Side-chain changes in a nanobody against an Xre/MbcA/ParS-like antitoxin protein

The target is an antitoxin Xre/MbcA/ParS-like toxin-binding domain-containing protein, or possibly one domain of it: MNGQPINDQAWAAIRTEFTLPTLQQVRRRLSELMEDPEPVMRQLVRVFIDDGTFCPGFQFLPGGQLHPQVIELFGHALELDIPHNYFTLWMVTPSRALAGDRPVDHLKGDPAPLLRALESYRWR

The starting binder is a 113-residue nanobody (VHH): DVQLQASGGGSVQAGGSLRLSCVASQNVSSFASVGWYRQVPGSQRERVALIIKSYIKYAGSVEGRFTISRDNAKNSIYLQMNNLKPEDSAVYYCRALKNIIYWGQGTQVTVSS

In silico complex, binder last:
Amino acid sequence: MNGQPINDQAWAAIRTEFTLPTLQQVRRRLSELMEDPEPVMRQLVRVFIDDGTFCPGFQFLPGGQLHPQVIELFGHALELDIPHNYFTLWMVTPSRALAGDRPVDHLKGDPAPLLRALESYRWR
Amino acid sequence: DVQLQASGGGSVQAGGSLRLSCVASQNVSSFASVGWYRQVPGSQRERVALIIKSYIKYAGSVEGRFTISRDNAKNSIYLQMNNLKPEDSAVYYCRALKNIIYWGQGTQVTVSS
Repeated sequence: MNGQPINDQAWAAIRTEFTLPTLQQVRRRLSELMEDPEPVMRQLVRVFIDDGTFCPGFQFLPGGQLHPQVIELFGHALELDIPHNYFTLWMVTPSRALAGDRPVDHLKGDPAPLLRALESYRWR
Repeated sequence: DVQLQASGGGSVQAGGSLRLSCVASQNVSSFASVGWYRQVPGSQRERVALIIKSYIKYAGSVEGRFTISRDNAKNSIYLQMNNLKPEDSAVYYCRALKNIIYWGQGTQVTVSS
């Protein structure tokens, strides 16, 4: 279904800069921070690498909260049928639609440029 | 910890109008985003309208006919639906994002041809 596989160097870079915990590691951490982790668990961006499921660290704020802009961007990506792994790659890849900046570096700003950039993304 | 109470649904003839309201248990100015979604039986819930700060997005099928707004003084989110069509028939849900996504219980809209 998806075009080209994402290489191991991309995942290693994400792991180094943002962390890339497993789904189980995230659940365990959230359970220490809140009474009921399941509402947060259902909103997670997940990536699928070999036989594992991982959660890119750029989505987390202190206290186990998810970044609201990431929640909205991911929801929009799903409506555009963008696969989970390619959404995550998009977040860390310089984009001409953002004047060469990465989406992940714009999470504190105006959401409109990010949403427009995502709508122009060709992931195949 | 956020509760959303949606209302204003009902039956209307094609070409008619309805205004949906959603009252929040907290200040709507504190939400990162607010929106309206709809669902017909057997289908996934789909986005109708969304406000993120000053950015507003509509589904293509409703653009020009529907208007989302919010009233911070009344802790309310609205969807004005004009020129309604039978294909607009669905259960409509308000949605708010604060720490996580919160949903209202939904209100039925039925448009007769």

The site is largely helical. At its center, target Pro68, Ile71 and Glu72 offer nonpolar surface beside a negative charge and meet the nanobody's third binding loop, CDR3, which also reaches Pro39, Val40 and Gln43. The binder's CDR1 touches Pro68 and Glu72, and its CDR2 extends from Glu72 to Pro111, Ala112, Leu115 and Glu119. Binder Arg47, in the framework, contacts target His76 and Glu79. Numbering is sequential along each chain and follows no antibody convention.

All structures, and all effects on binding, are computed rather than measured. Each candidate makes one change to the reference, the best design up to that point.

1. Binder Leu97, in CDR3, is changed to Ile. The leucine rests against target Pro68, Ile71 and Glu72. The change is predicted to be deleterious. Isoleucine touches the same residues, and the binder even gains contacts elsewhere, including a salt bridge from its Arg47 to target Glu72. The contacts do not explain the loss, though branching nearer the backbone may give a poorer fit.

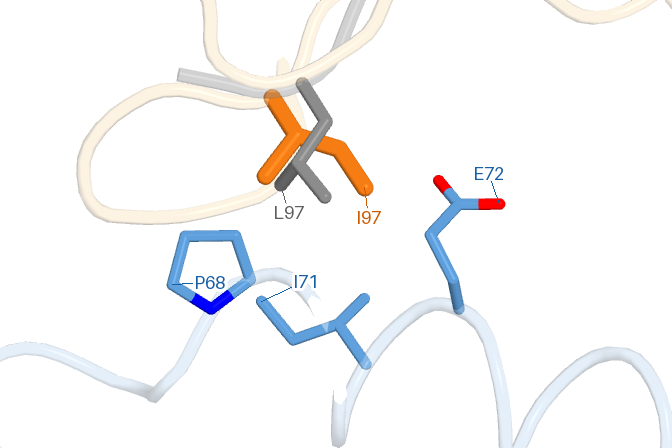
Leu97 to Ile beside Pro68, Ile71 and Glu72, with the old side chain in gray, the new one in orange and target residues in blue. Each close-up shows one of several predicted models, with close polar atoms joined by dashes; the description keeps to bonds found in a majority of the models.

2. The change is Lys98 to Gly, at a CDR3 position with no lasting target contact. Predicted affinity decreases. Glycine makes no steady contact either, so the cause is probably indirect: its flexible backbone may loosen the loop that presents binder Leu97, Ile100 and Ile101.

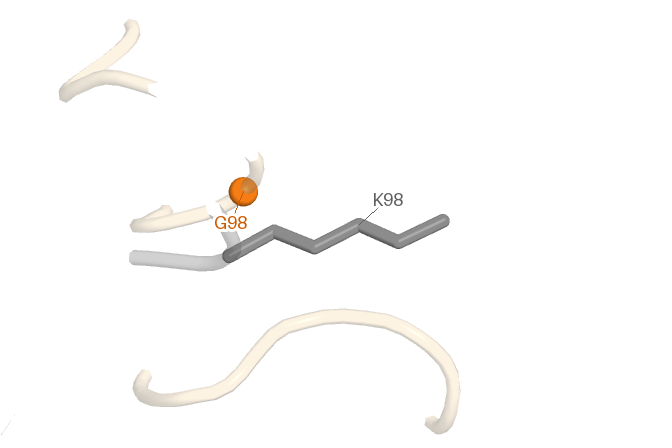
Lys98 to Gly, with no target residue near enough to be drawn.

3. In CDR2, Ile52 is changed to Glu. The isoleucine lies against target Glu72 and Pro111. Predicted affinity falls sharply, and the complex can no longer be modelled with confidence. A likely reason is that the change removes nonpolar packing while placing a negative charge beside that of Glu72.

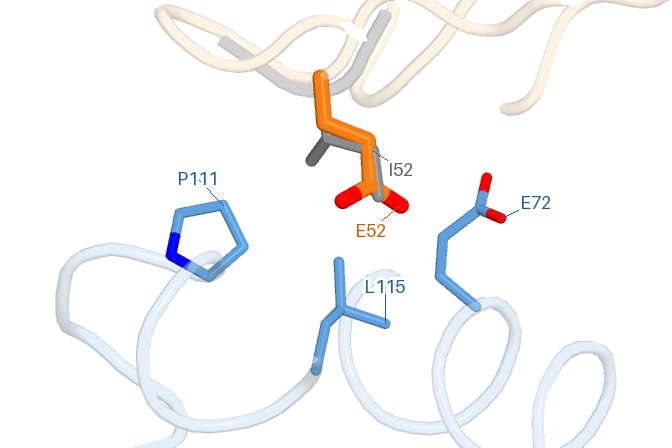
Ile52 to Glu, laid onto the earlier design's pose, with target Glu72, Pro111 and Leu115.

4. Tyr55 to Ser alters a CDR2 residue that covers target Ala112 and Leu115. This is predicted to be strongly deleterious. No reliable binding arrangement emerges. Serine keeps a hydroxyl but lacks the ring, which suggests that the reach and broad surface of tyrosine matter here.

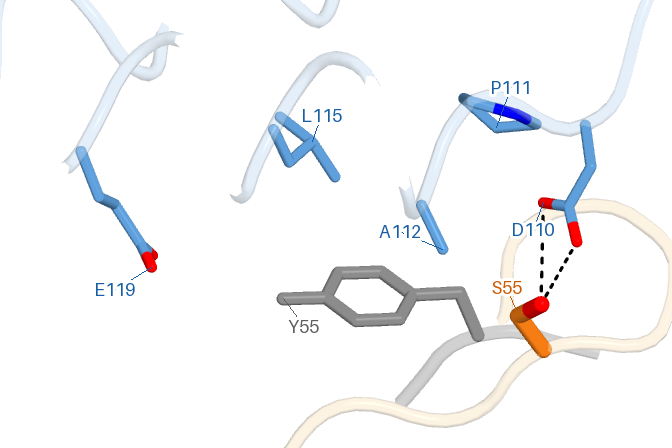
Tyr55 to Ser, with target Asp110, Pro111, Ala112, Leu115 and Glu119.

5. Asn99, a CDR3 residue that only grazes target Gln65 and Ile71, is changed to Leu. Predicted affinity decreases greatly, and the binder's placement becomes uncertain. Such faint contacts cannot account for the result. Asparagine often supports tight turns, so its role may be to shape the loop.

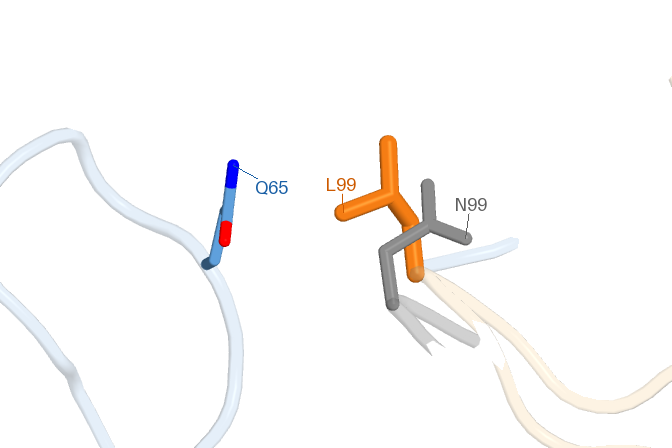
Asn99 to Leu, near target Gln65.

6. Arg95 to Asn replaces the CDR3 residue that forms a salt bridge with target Glu72. The change is predicted to be highly deleterious. The candidate has no dependable docked model. Asparagine can donate hydrogen bonds, but it is short and uncharged, and probably cannot stand in for the ion pair.

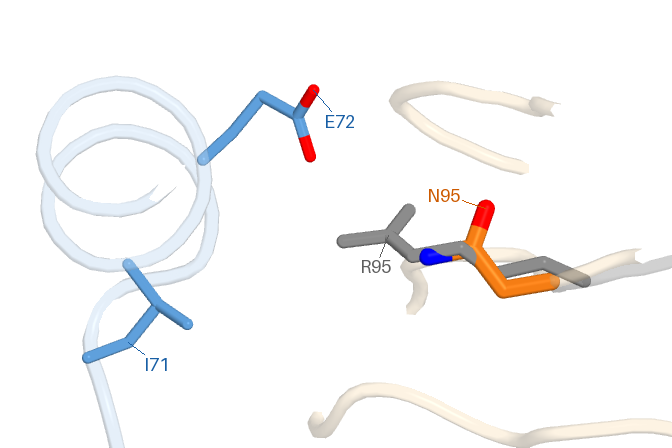
Arg95 to Asn, with target Ile71 and Glu72.

7. The same arginine, the partner of target Glu72, is changed to Met. A large drop in predicted affinity follows, again without a trustworthy model of the complex. Methionine keeps much of arginine's length and flexibility, so the missing charged, hydrogen-bonding tip is the likely cause.

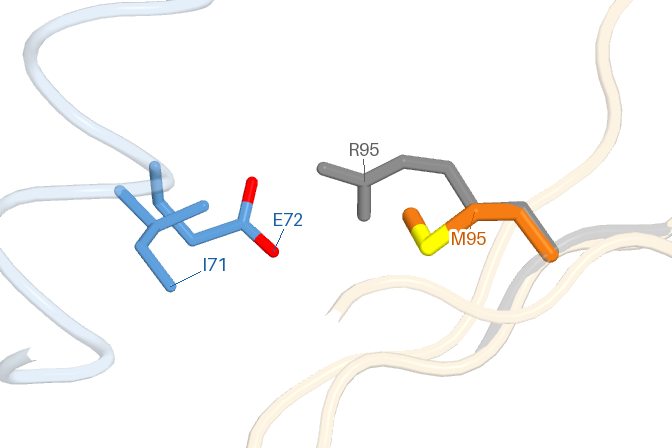
Arg95 to Met, laid onto the earlier design's pose, with target Ile71 and Glu72.

8. Arg95 to Gly removes the side chain that pairs with target Glu72 altogether. Predicted affinity is much lower, and the binding geometry is unresolved. Polar, nonpolar and minimal replacements thus fare alike, which points to the salt bridge as an anchor of the interface.

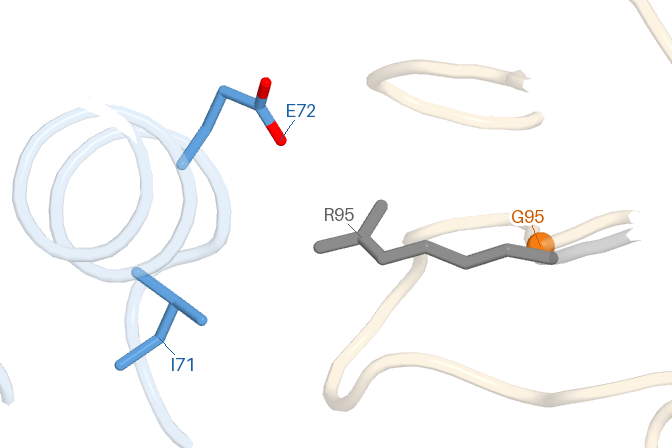
Arg95 to Gly, with target Ile71 and Glu72.

9. Lys57, in CDR2, is changed to Pro. The lysine forms a salt bridge with target Glu119. The change is predicted to be beneficial, and the candidate becomes the reference. Proline has no steady target contact, and binder Arg47 loses its hydrogen bond to target His76 and its packing against Glu79, so the contacts leave the gain unexplained. This salt bridge appears dispensable, perhaps because an ion pair at the edge of an interface competes with water.

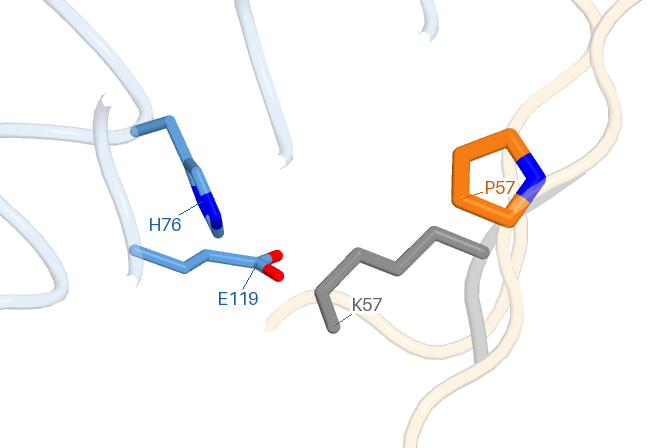
Lys57 to Pro, with target His76 and Glu119.

10. With Pro57 carried forward, Leu97 is changed to Pro where it meets target Pro68, Ile71 and Glu72. Predicted affinity decreases steeply. The nanobody cannot be placed reliably on the target. Proline reaches less far than leucine and restricts the backbone, so it may both uncover the patch and distort CDR3.

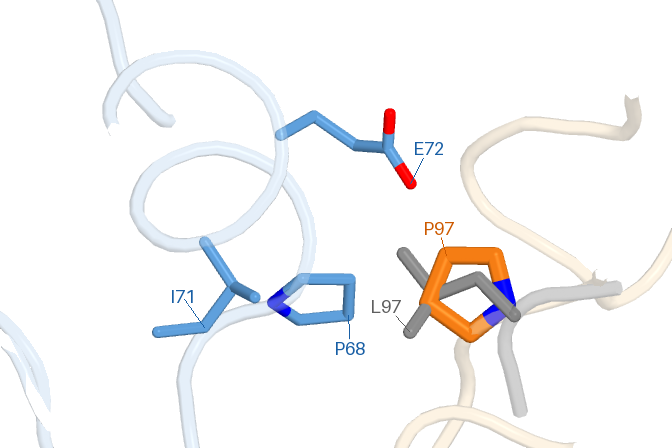
Leu97 to Pro, with target Pro68, Ile71 and Glu72.

11. Leu97 to Thr puts a small, hydroxyl-bearing residue in place of the leucine on the same three target residues. It is predicted to be strongly deleterious. Threonine still touches Pro68 and Ile71 and forms a hydrogen bond to Glu72. Nearby, binder Asn99 gains contact with target Gln65, and at target Gln43 a backbone hydrogen bond from binder Ile101 appears while packing by Ile100 is lost. The new polar contacts apparently do not make up for leucine's larger nonpolar surface.

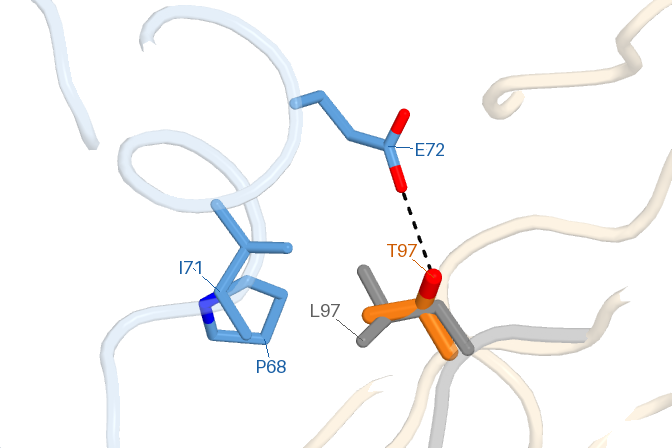
Leu97 to Thr, with target Pro68, Ile71 and Glu72.

12. Leu97 is changed to His, again facing target Pro68, Ile71 and Glu72. The result is a large decrease in predicted affinity, with no convincing model of the bound state. Histidine could in principle hydrogen-bond to Glu72, but its flat, polar ring probably matches this patch poorly.

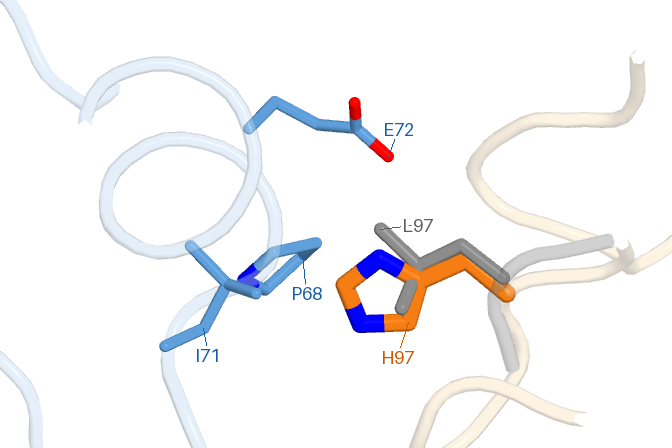
Leu97 to His, with target Pro68, Ile71 and Glu72.

13. Ile100 to Phe alters a CDR3 residue that, in the reference, sits against target Pro39, Val40 and Gln43. The change is predicted to be very deleterious, and the position of the binder is left in doubt. Both side chains are hydrophobic, so size or shape is the probable difficulty: the rigid ring may not fit where isoleucine does.

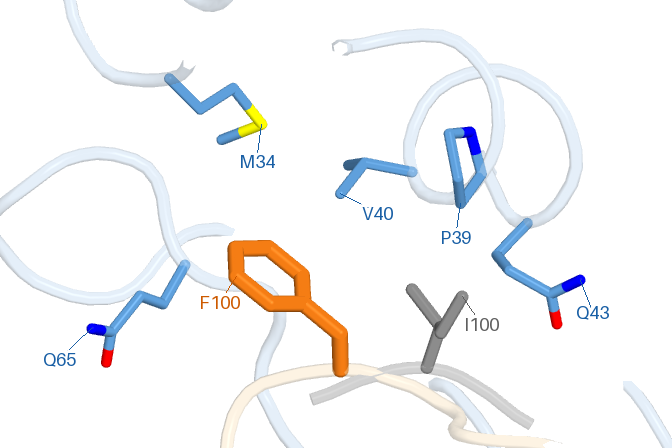
Ile100 to Phe, with target Met34, Pro39, Val40, Gln43 and Gln65.

14. Ile52, which touches target Glu72 and Pro111, is changed to Tyr. Predicted affinity increases, and this candidate, with Tyr52 and Pro57, becomes the reference. Tyrosine keeps both contacts, adds packing against target Gln69 and forms a hydrogen bond to that residue's backbone. Binder Ile101 gains a backbone hydrogen bond to target Gln43, while binder Ala32 leaves Pro68. The benefit plausibly comes from a larger, uncharged side chain that preserves the packing and also reaches a polar partner.

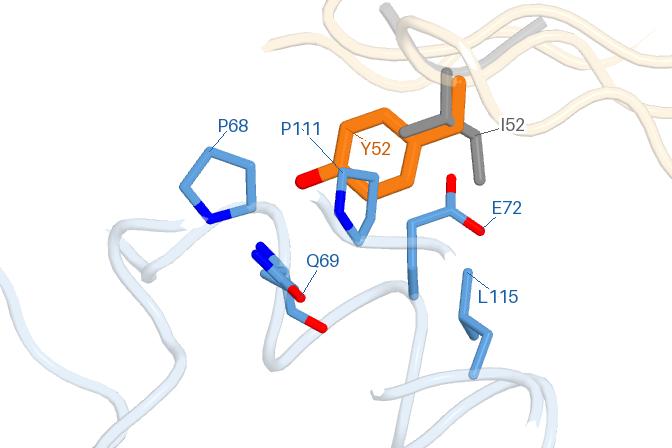
Ile52 to Tyr, with target Pro68, Gln69, Glu72, Pro111 and Leu115.

15. Leu97 to Phe places an aromatic ring where leucine contacts target Pro68, Ile71 and Glu72. Predicted affinity drops markedly. The ring keeps Pro68 and Ile71 and reaches target Leu66, but gives up Glu72. Some contacts form elsewhere, while the binder's framework loses a hydrogen bond from Tyr37 to target Glu79 and a salt bridge from Arg47 to Glu119, both present in the reference. The extra bulk may shift the whole nanobody. Together with the isoleucine result, this suggests that the patch selects for leucine's shape as well as its hydrophobicity.

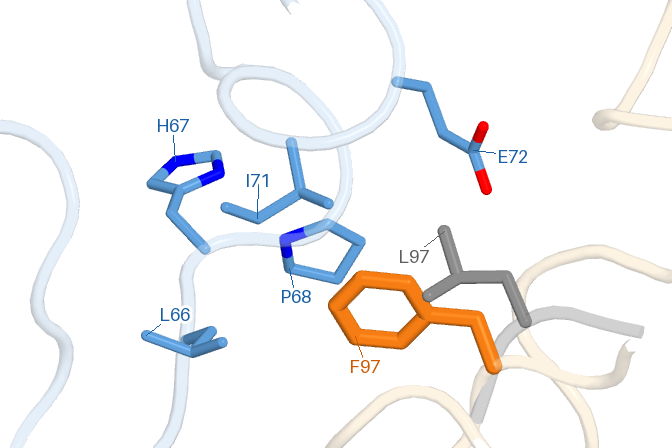
Leu97 to Phe, with target Leu66, His67, Pro68, Ile71 and Glu72.

16. Pro57, which has no persistent target contact, is changed to Ile. The change is predicted to be beneficial, and the reference now carries Tyr52 and Ile57. Isoleucine packs against target Pro111 and Ala112. Binder Tyr55 moves from target Ala112 and Leu115 to Gly109 and Asp110, and binder Tyr52 adds contact with Pro68, although the Tyr37 hydrogen bond to target Glu79 is lost. The gain probably reflects new nonpolar packing and the resettling of CDR2 around it.

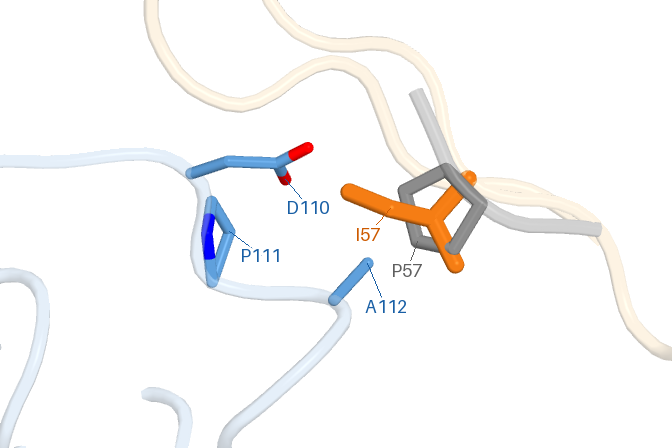
Pro57 to Ile, with the old binder laid onto the new pose, beside target Asp110, Pro111 and Ala112.

17. Tyr52 is changed to Lys. The tyrosine now lies against target Pro68, Gln69, Glu72 and Pro111 and hydrogen-bonds to the Gln69 backbone. Predicted affinity decreases substantially. Lysine retains only the packing on Gln69 and Pro111 and forms no salt bridge with Glu72, while binder Gln44 gains a contact with target Leu80. Since glutamate also fared badly here, the position seems to need uncharged bulk more than a charge of either sign.

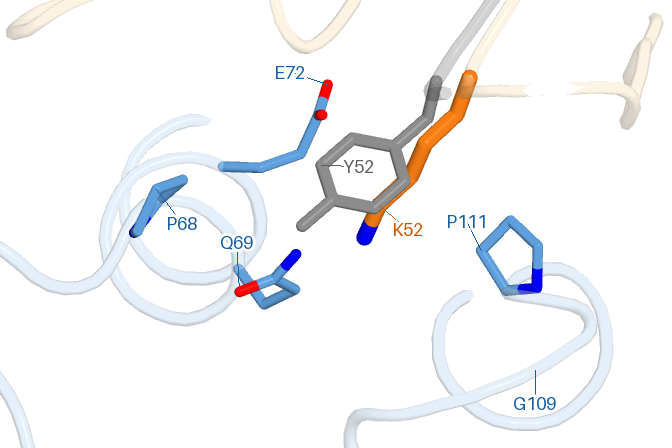
Tyr52 to Lys, with target Pro68, Gln69, Glu72, Gly109 and Pro111.

The best design is candidate 16, which differs from the start by Ile52 to Tyr and Lys57 to Ile, the latter by way of proline. Its predicted affinity is far higher than that of the start, and its interface is modelled with confidence. Its sequence is: DVQLQASGGGSVQAGGSLRLSCVASQNVSSFASVGWYRQVPGSQRERVALIYKSYIIYAGSVEGRFTISRDNAKNSIYLQMNNLKPEDSAVYYCRALKNIIYWGQGTQVTVSS

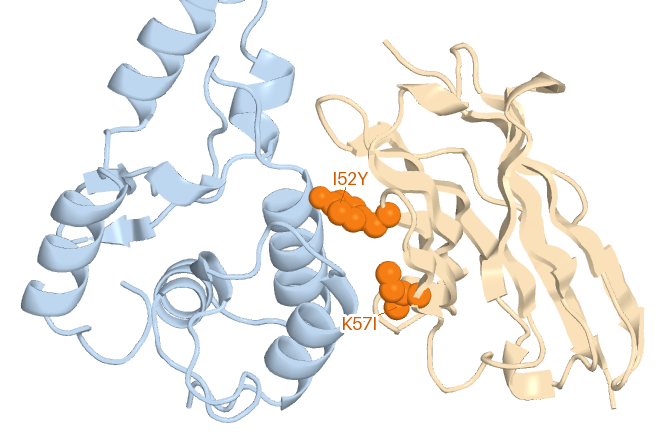
The whole final complex, with the target in pale blue, the binder in pale orange and the side chains that differ from the start as orange spheres.

Against this target, the predictions favor a binder centered on Glu72 and the nonpolar surface beside it. In CDR3, they favor arginine at position 95 to pair with Glu72, leucine at 97 to cover Pro68 and Ile71, and isoleucine over phenylalanine at 100, against Pro39, Val40 and Gln43. Binder Lys98 and Asn99 appear worth keeping despite making little contact. In CDR2, they favor uncharged packing around target Pro111: tyrosine at 52, which also reaches the Gln69 backbone, tyrosine at 55 and isoleucine at 57.

The final model has further contacts, untested by any change, from binder Ser33 and Leu50 to target Glu72, Tyr37 to Glu79, Gln44 to Asp81, Arg47 to His76, Leu115 and Glu119, and Ile101 to Gln43 and Ile71. The predictions argue against removing the charge at binder position 95, adding one at 52, shrinking Tyr55, or altering the shape of the aliphatic side chains at 97 and 100.